Substitutions in a nanobody against NADH-quinone oxidoreductase subunit C

The target is NADH-quinone oxidoreductase subunit C from Chloroflexota, and the sequence shown may be one domain of it: MSTILYPENLLEILPDDLKNSINDTNSDSISISPSEVLKFAKFFRNDPRLQMETIISLTGVDYIEFFEIVYHLRSMKRNTSMIFCTQIFDRSDPNLPSVSSIWRGADLQEREVFDLMGIRFTNHPNMSRILLWEGFNGHPLRKDFEYIDLTDKNNAS
The binder is a nanobody, and the starting design was: QVQLVESGGGSVQAGGSLRLSCAASGSITFNYSAGWFRQAPGKEREGVAALTKRYDVTYYANSVKGRFTVSLDNAKNTVYLQMNSLKPEDTALYYCAALDLTEDDSGGGLGFHYWGQGTQVTVSA

The two are predicted to dock like this:
Amino acid sequence: MSTILYPENLLEILPDDLKNSINDTNSDSISISPSEVLKFAKFFRNDPRLQMETIISLTGVDYIEFFEIVYHLRSMKRNTSMIFCTQIFDRSDPNLPSVSSIWRGADLQEREVFDLMGIRFTNHPNMSRILLWEGFNGHPLRKDFEYIDLTDKNNAS
Amino acid sequence: QVQLVESGGGSVQAGGSLRLSCAASGSITFNYSAGWFRQAPGKEREGVAALTKRYDVTYYANSVKGRFTVSLDNAKNTVYLQMNSLKPEDTALYYCAALDLTEDDSGGGLGFHYWGQGTQVTVSA
Repeated sequence: MSTILYPENLLEILPDDLKNSINDTNSDSISISPSEVLKFAKFFRNDPRLQMETIISLTGVDYIEFFEIVYHLRSMKRNTSMIFCTQIFDRSDPNLPSVSSIWRGADLQEREVFDLMGIRFTNHPNMSRILLWEGFNGHPLRKDFEYIDLTDKNNAS
Repeated sequence: QVQLVESGGGSVQAGGSLRLSCAASGSITFNYSAGWFRQAPGKEREGVAALTKRYDVTYYANSVKGRFTVSLDNAKNTVYLQMNSLKPEDTALYYCAALDLTEDDSGGGLGFHYWGQGTQVTVSA
């Protein structure tokens, strides 16, 4: 069982420049702008007091007003875990930098988020669908997703 | 050493039902995502149904929606495809596939890492 590092613990470790760039904090996680994700990810992995060498999960959520990516990290060496999040407000071309260069475990999870939500992870080595087949239209976990009827006369909108 | 094993295929008349099973052996588990695909002679392999455990949702090809249901039994490490109201057009070799999100990128089209050898479904008029 790992010890959970909460935002108050992280704030004691983070250098001032990173601390000053946090958008929001709740009881479980800190929220970071998408443009800052790689900088924070490198710090979380490399800082001796954190050593988050493993990503447990990377998930997407559609809150309609924005998309959220939730990152769960683990340090096997320190037996600790933590959560951070980022929010993406552009629904027409939602994107953020991939963290697959930091954690290999993010590779396929980012592809799944792309496949189901349509969020692009920039600089990912293979940003393509992983679950849904060619010919499946759209990203079905989006709140505004619509199935297309097989008949052509219903395909008007 | 590790395999997906489909069963439950066979011959049935149009309007009938079959239930396909896909059991994982060895170290393969359905911890993340599974899919069913099919290939009729002379045609390309096509997706039929998929499920993702991380988001607890299922997806279907339009041609089978409302007639087929995919499900997962975690305790038995087995994925099912319930096929109702079968049509001759459903005749194909049916494959199950598994995706383990902890693996490296598989490359190429679909990202499924593991595939069964298939089970034949034949629907006569």
Everything reported here was computed, not measured: a structure prediction model supplied the poses, and its interface score, rather than any assay, decided whether each mutant counted as better or worse.

The first mutant, R54L/D105Y, was made on the starting design, which served as the first running best. The effect of R54L/D105Y on binding was predicted to be strongly detrimental. Arg54, in CDR2, had hydrogen-bonded to the target's Gln109 and the backbone of Leu58, and formed a salt bridge with Glu112. Leu54 only packed against Thr59. In CDR3, Tyr105 kept the contact Asp105 had made with the target's Leu108. The likelier reason is that an uncharged leucine could not pair with Glu112, though the two substitutions were not separated. The starting design stayed the running best.

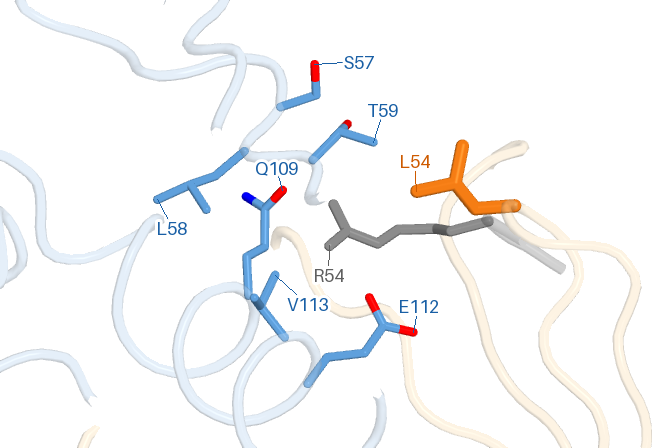
R54L in close-up, with the old side chain in gray, the new one in orange and the target's Ser57, Leu58, Thr59, Gln109, Glu112 and Val113 in blue. Only one of the repeated predictions is pictured each time, with dashes for its possible hydrogen bonds; the text counts only contacts that most of the models share.

The next mutant carried one CDR3 substitution, D104R. Here is what D104R did to this binder: it raised the predicted affinity. Asp104 had formed a salt bridge with the target's Arg104, whereas the new arginine placed like charge close to that same residue. Charge alone would have suggested the opposite result, so the contacts do not explain the gain. D104R was carried forward.

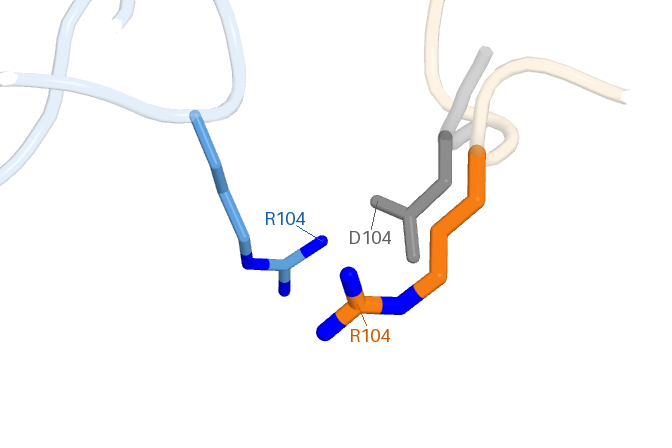
D104R in close-up, with the target's Arg104.

E103L/F112Y changed two more CDR3 residues. The effect of E103L/F112Y on binding, judged against the running best, was a predicted improvement. Residue 103 touched the target's Leu108 only marginally, before and after. Phe112 had packed against Leu131; Tyr112 kept that packing and added a hydrogen bond to the Leu131 backbone. Nearby, Phe37 and Ala61 gained packing on Trp133, while Thr52 lost its hydrogen bond to Glu112. Tyrosine may have helped by adding a polar group to an aromatic ring that already fitted, but no variant isolated it. Both substitutions were kept.

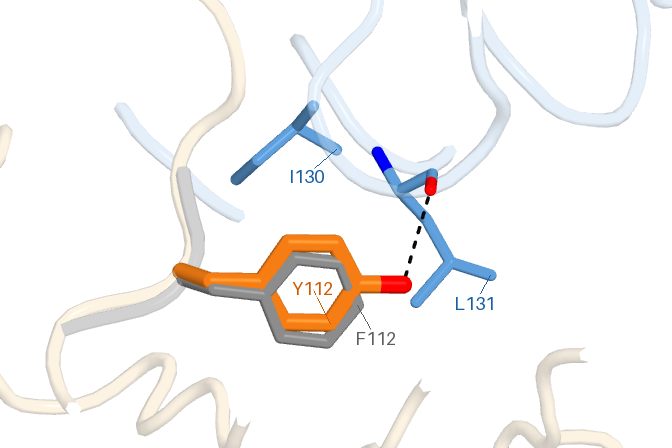
F112Y in close-up, with the target's Ile130 and Leu131.

G109E was a single substitution in CDR3. Relative to the running best, predicted binding persisted essentially unchanged. The backbone of Gly109 had hydrogen-bonded to the target's Arg111. With glutamate that bond was gone, and the new side chain sat near Glu134, a residue of like charge. Neither change looks helpful, and the contacts do not show why the cost was so small. G109E was not carried forward.

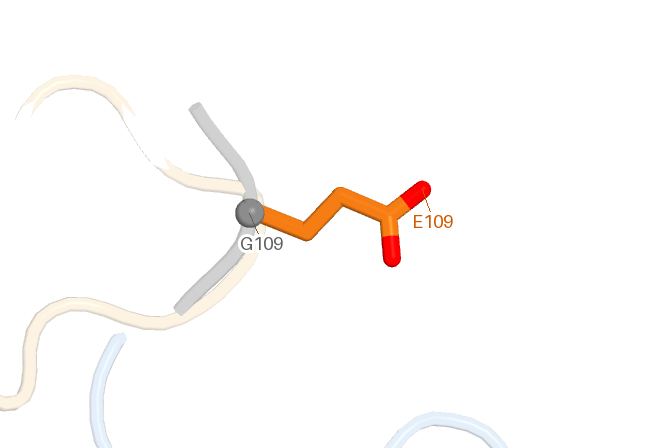
G109E in close-up, with no target residue close enough to be drawn.

L99K altered another CDR3 residue. It seemed that the L99K variant would bind the target far less strongly than the running best, according to the prediction. Leu99 had packed against the target's Ile130. With lysine in its place, the model no longer settled on a binding pose it could trust. A plausible reason is that a charged side chain suits a greasy neighbor like Ile130 poorly. The running best was unchanged.

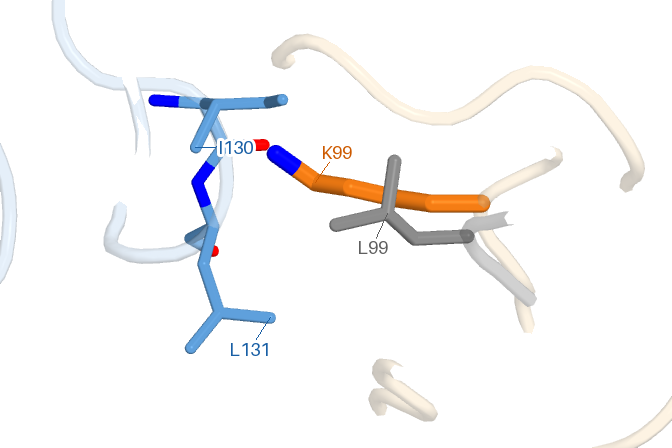
L99K in close-up, laid onto the earlier design's pose, with the target's Ile130 and Leu131.

L99A/L101F/G109I/Y112E changed four CDR3 positions together. With these substitutions made, binding to the target was predicted to be badly compromised. In the running best, Leu99 packed on Ile130, Leu101 on Leu108 and Gln109, and Tyr112 on Leu131, while the Gly109 backbone bonded to Arg111. None of these contacts could be placed reliably in the mutant. Glutamate at 112 lacks the aromatic ring that had met Leu131, which may have contributed, but the four effects cannot be told apart. The mutant was set aside.

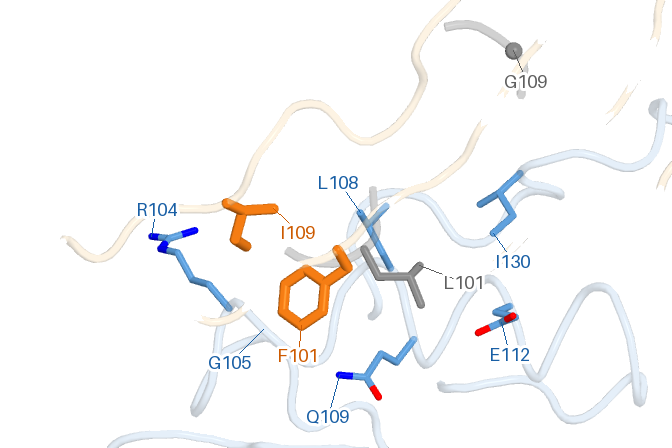
L101F and G109I in close-up, with the target's Arg104, Gly105, Leu108, Gln109, Glu112 and Ile130.

S33G removed a small side chain from CDR1. The effect of S33G on binding was predicted to be neutral. Ser33 had made only slight contact with the target's Glu112 and Leu131, and Gly33 made no lasting contact. Elsewhere, Thr52 regained a hydrogen bond to Glu112, while Asn62 lost one to the backbone of Ile148. So small a side chain probably had little to lose here. The running best kept Ser33.

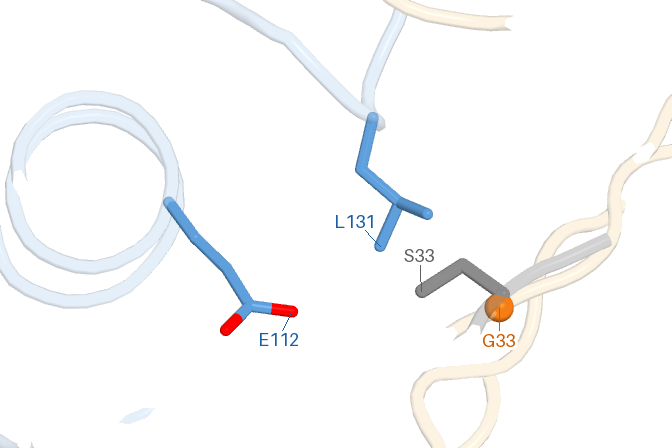
S33G in close-up, with the target's Glu112 and Leu131.

T52A/Y55N/L101V/L110Y spanned CDR2 and CDR3. Here is what the combination did to this binder: it lowered the predicted affinity by a wide margin. Tyr55 had hydrogen-bonded to the backbone of Gly60 and packed against Glu112, Leu116 and Leu141; Asn55 kept only Leu141. Ala52 lost most of Thr52's packing on Leu131. Val101 still covered Leu108 and Gln109, and Tyr110 kept Trp133 but not Ile130. Asp105 also lost its salt bridge with Arg111. Losing the aromatic ring at 55 may have mattered, but the substitutions were not tested singly. None was kept.

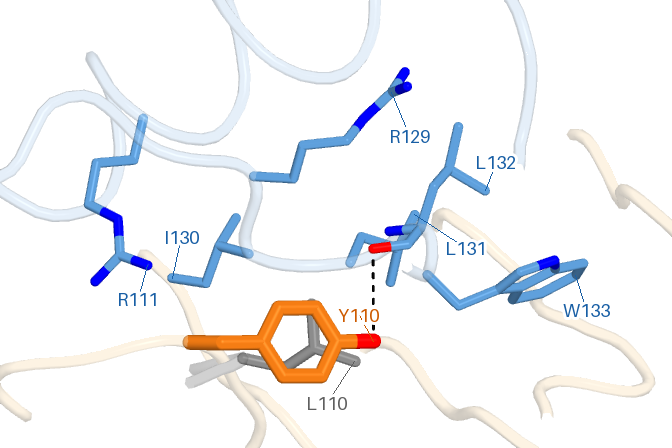
L110Y in close-up, with the target's Arg111, Arg129, Ile130, Leu131, Leu132 and Trp133.

Y55R/L99R/R104G/L110V again mixed CDR2 and CDR3. The effect of these substitutions on binding, judged against the running best, was a large predicted reduction. The model found no dependable pose, so the packing of Tyr55 on Leu116 and Leu141, and of Leu99 and Leu110 on Ile130, had no reliable replacement. Arginines at 55 and 99 would bring charge to largely nonpolar surroundings, a possible reason that this group cannot prove. The running best stood.

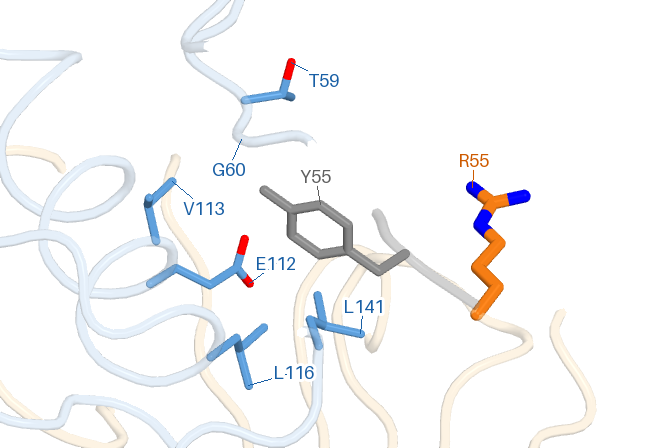
Y55R in close-up, laid onto the earlier design's pose, with the target's Thr59, Gly60, Glu112, Val113, Leu116 and Leu141.

Y112R tested position 112 in CDR3 alone. Relative to the running best, predicted binding deteriorated sharply. Tyr112 had both packed on the target's Leu131 and hydrogen-bonded to its backbone; with arginine, no trustworthy pose remained. Replacing an aromatic ring with a charged chain beside a leucine probably accounts for much of this. Tyr112 was retained.

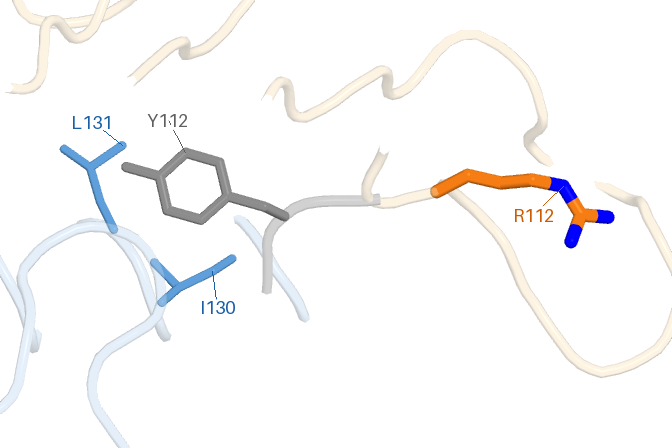
Y112R in close-up, laid onto the earlier design's pose, with the target's Ile130 and Leu131.

R54W/Y112F paired a CDR2 substitution with a CDR3 one. It seemed, from the prediction, that the R54W/Y112F variant would bind the target far less strongly than the running best. Trp54 packed on Ser57 but had none of Arg54's bonds to Leu58, Gln109 and Glu112. Phe112 still packed on Leu131, without the backbone hydrogen bond. New contacts from Ser33 and Leu101 to Glu112 did not compensate. Tryptophan's lack of charge is a likely factor, though the pair was not split. Neither substitution was kept.

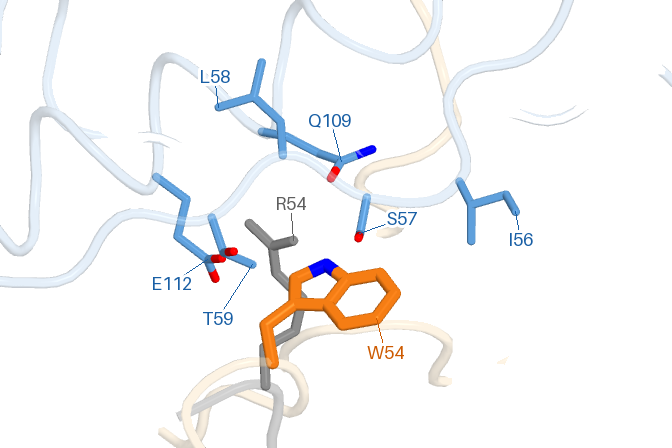
R54W in close-up, with the target's Ile56, Ser57, Leu58, Thr59, Gln109 and Glu112.

L51M/Y55F/L101Y/L103V made four mostly conservative changes in CDR2 and CDR3. With them in place, binding to the target was predicted to be severely compromised. Phe55 kept the packing on Glu112, Leu116 and Leu141 and added Thr59, but lost the hydrogen bond to the Gly60 backbone. Tyr101 exchanged packing on Leu108 and Gln109 for packing and a hydrogen bond on Glu112. Met51 and Val103 touched the target as slightly as their predecessors. The lost polar contact at 55 may have counted, but the contacts do not clearly explain so large a drop. The running best was unchanged.

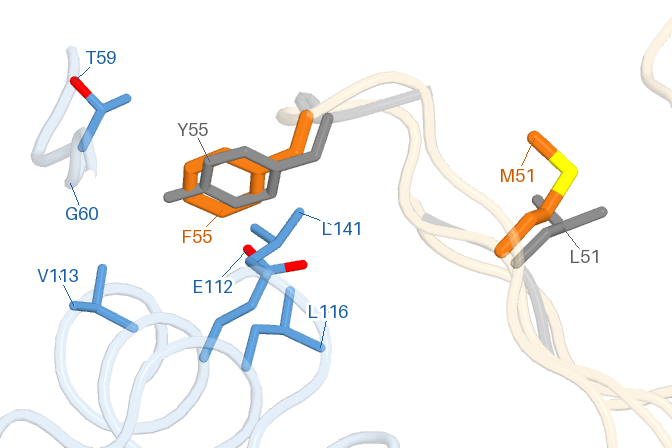
Y55F and L51M in close-up, with the target's Thr59, Gly60, Glu112, Val113, Leu116 and Leu141.

A34F/V57T/D105S/L110G touched all three CDRs. The effect of A34F/V57T/D105S/L110G on binding was predicted to be favorable. Phe34, in CDR1, made slight contact with the target's Leu131, where Ala34 had made none. Thr57 kept the packing on Leu141. Ser105 gave up Asp105's salt bridge with Arg111 but hydrogen-bonded to Arg111 and Asp107. Gly110 lost the packing on Ile130 and Trp133. Elsewhere, Asn31 gained a hydrogen bond to the Ile56 backbone, and Leu99 added packing on Leu131. Removing a negative charge from beside Asp107 may have helped. All four substitutions were carried forward.

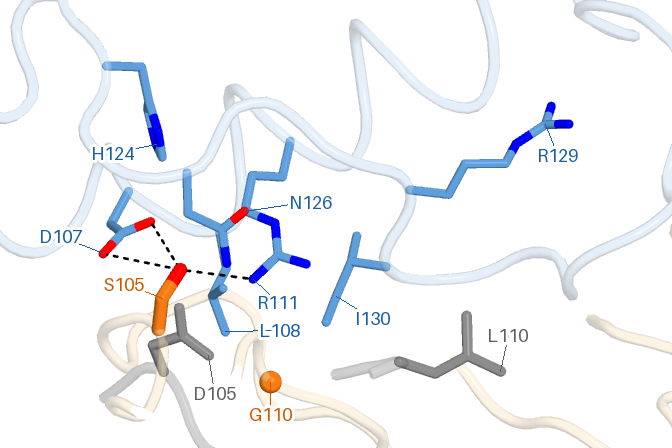
D105S and L110G in close-up, with the target's Asp107, Leu108, Arg111, His124, Asn126, Arg129 and Ile130.

R54E/Y55M replaced two neighbors in CDR2. Here is what R54E/Y55M did to this binder: it greatly lowered the predicted affinity. Neither Glu54 nor Met55 held a steady contact with the target, so the bonds of Arg54 and the packing and hydrogen bond of Tyr55 all disappeared. Glutamate at 54 would be expected to repel Glu112 rather than pair with it, although Met55 may share the blame. The running best kept Arg54 and Tyr55.

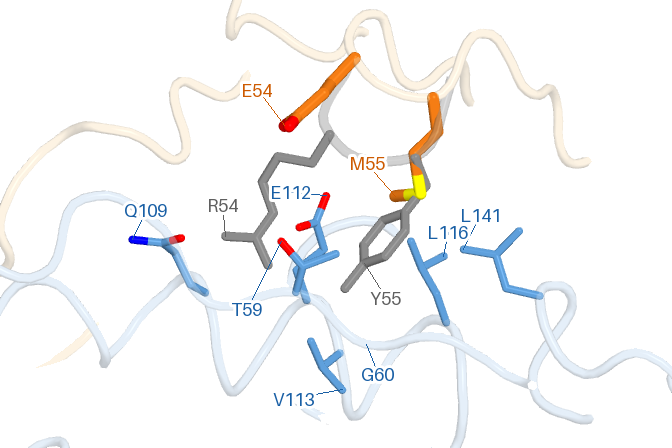
Y55M and R54E in close-up, with the target's Thr59, Gly60, Gln109, Glu112, Val113, Leu116 and Leu141.

F34S revisited position 34 in CDR1 by itself. The effect of F34S on binding, judged against the running best, was a plain predicted reduction. Both side chains only grazed Leu131, but with serine, Asn31 lost its hydrogen bond to the Ile56 backbone and Leu99 its packing on Leu131. Serine's smaller size may have left the neighboring loops less well supported. Phe34 stayed.

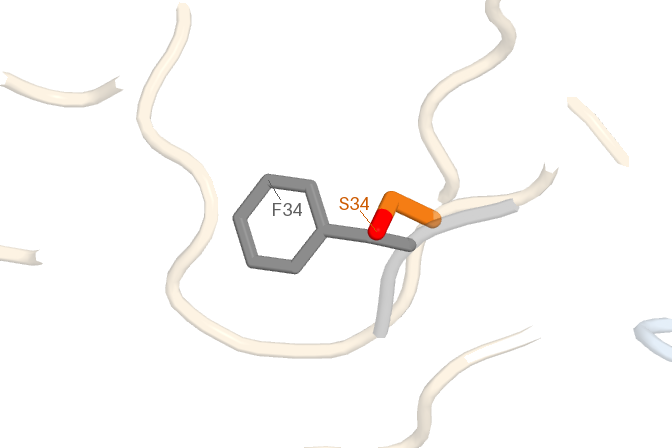
F34S in close-up, with no target residue close enough to be drawn.

The overall best was therefore the A34F/V57T/D105S/L110G mutant, which also carried D104R and E103L/F112Y, and it was predicted to bind far better than the starting design: QVQLVESGGGSVQAGGSLRLSCAASGSITFNYSFGWFRQAPGKEREGVAALTKRYDTTYYANSVKGRFTVSLDNAKNTVYLQMNSLKPEDTALYYCAALDLTLRSSGGGGGYHYWGQGTQVTVSA

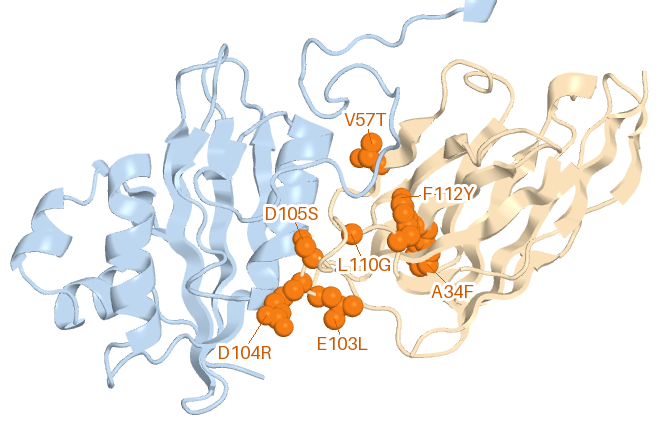
The whole complex, with the target in pale blue, the binder in pale orange and the side chains that differ from the start as orange spheres.

What does this target want from a binder? The predictions favor arginine at 54, where it can pair with Glu112 and bond to Gln109 and the Leu58 backbone; leucine, tryptophan and glutamate each appeared only in mutants that fared far worse. They favor tyrosine at 55, against Leu116, Leu141 and the Gly60 backbone, though every replacement there was tested in company. At 112 they favor an aromatic side chain against Leu131, preferably tyrosine, and arginine alone was very costly. At 99 they favor a nonpolar leucine facing Ile130, and lysine alone was equally unwelcome. Phenylalanine at 34 outperformed serine despite touching little. Positions 33 and 109 tolerated glycine and glutamate, respectively. Arginine at 104 was favored for reasons the contacts leave open. Above all, the predictions advise against placing charge beside Ile130 and Leu131, or giving up the positive charge that meets Glu112.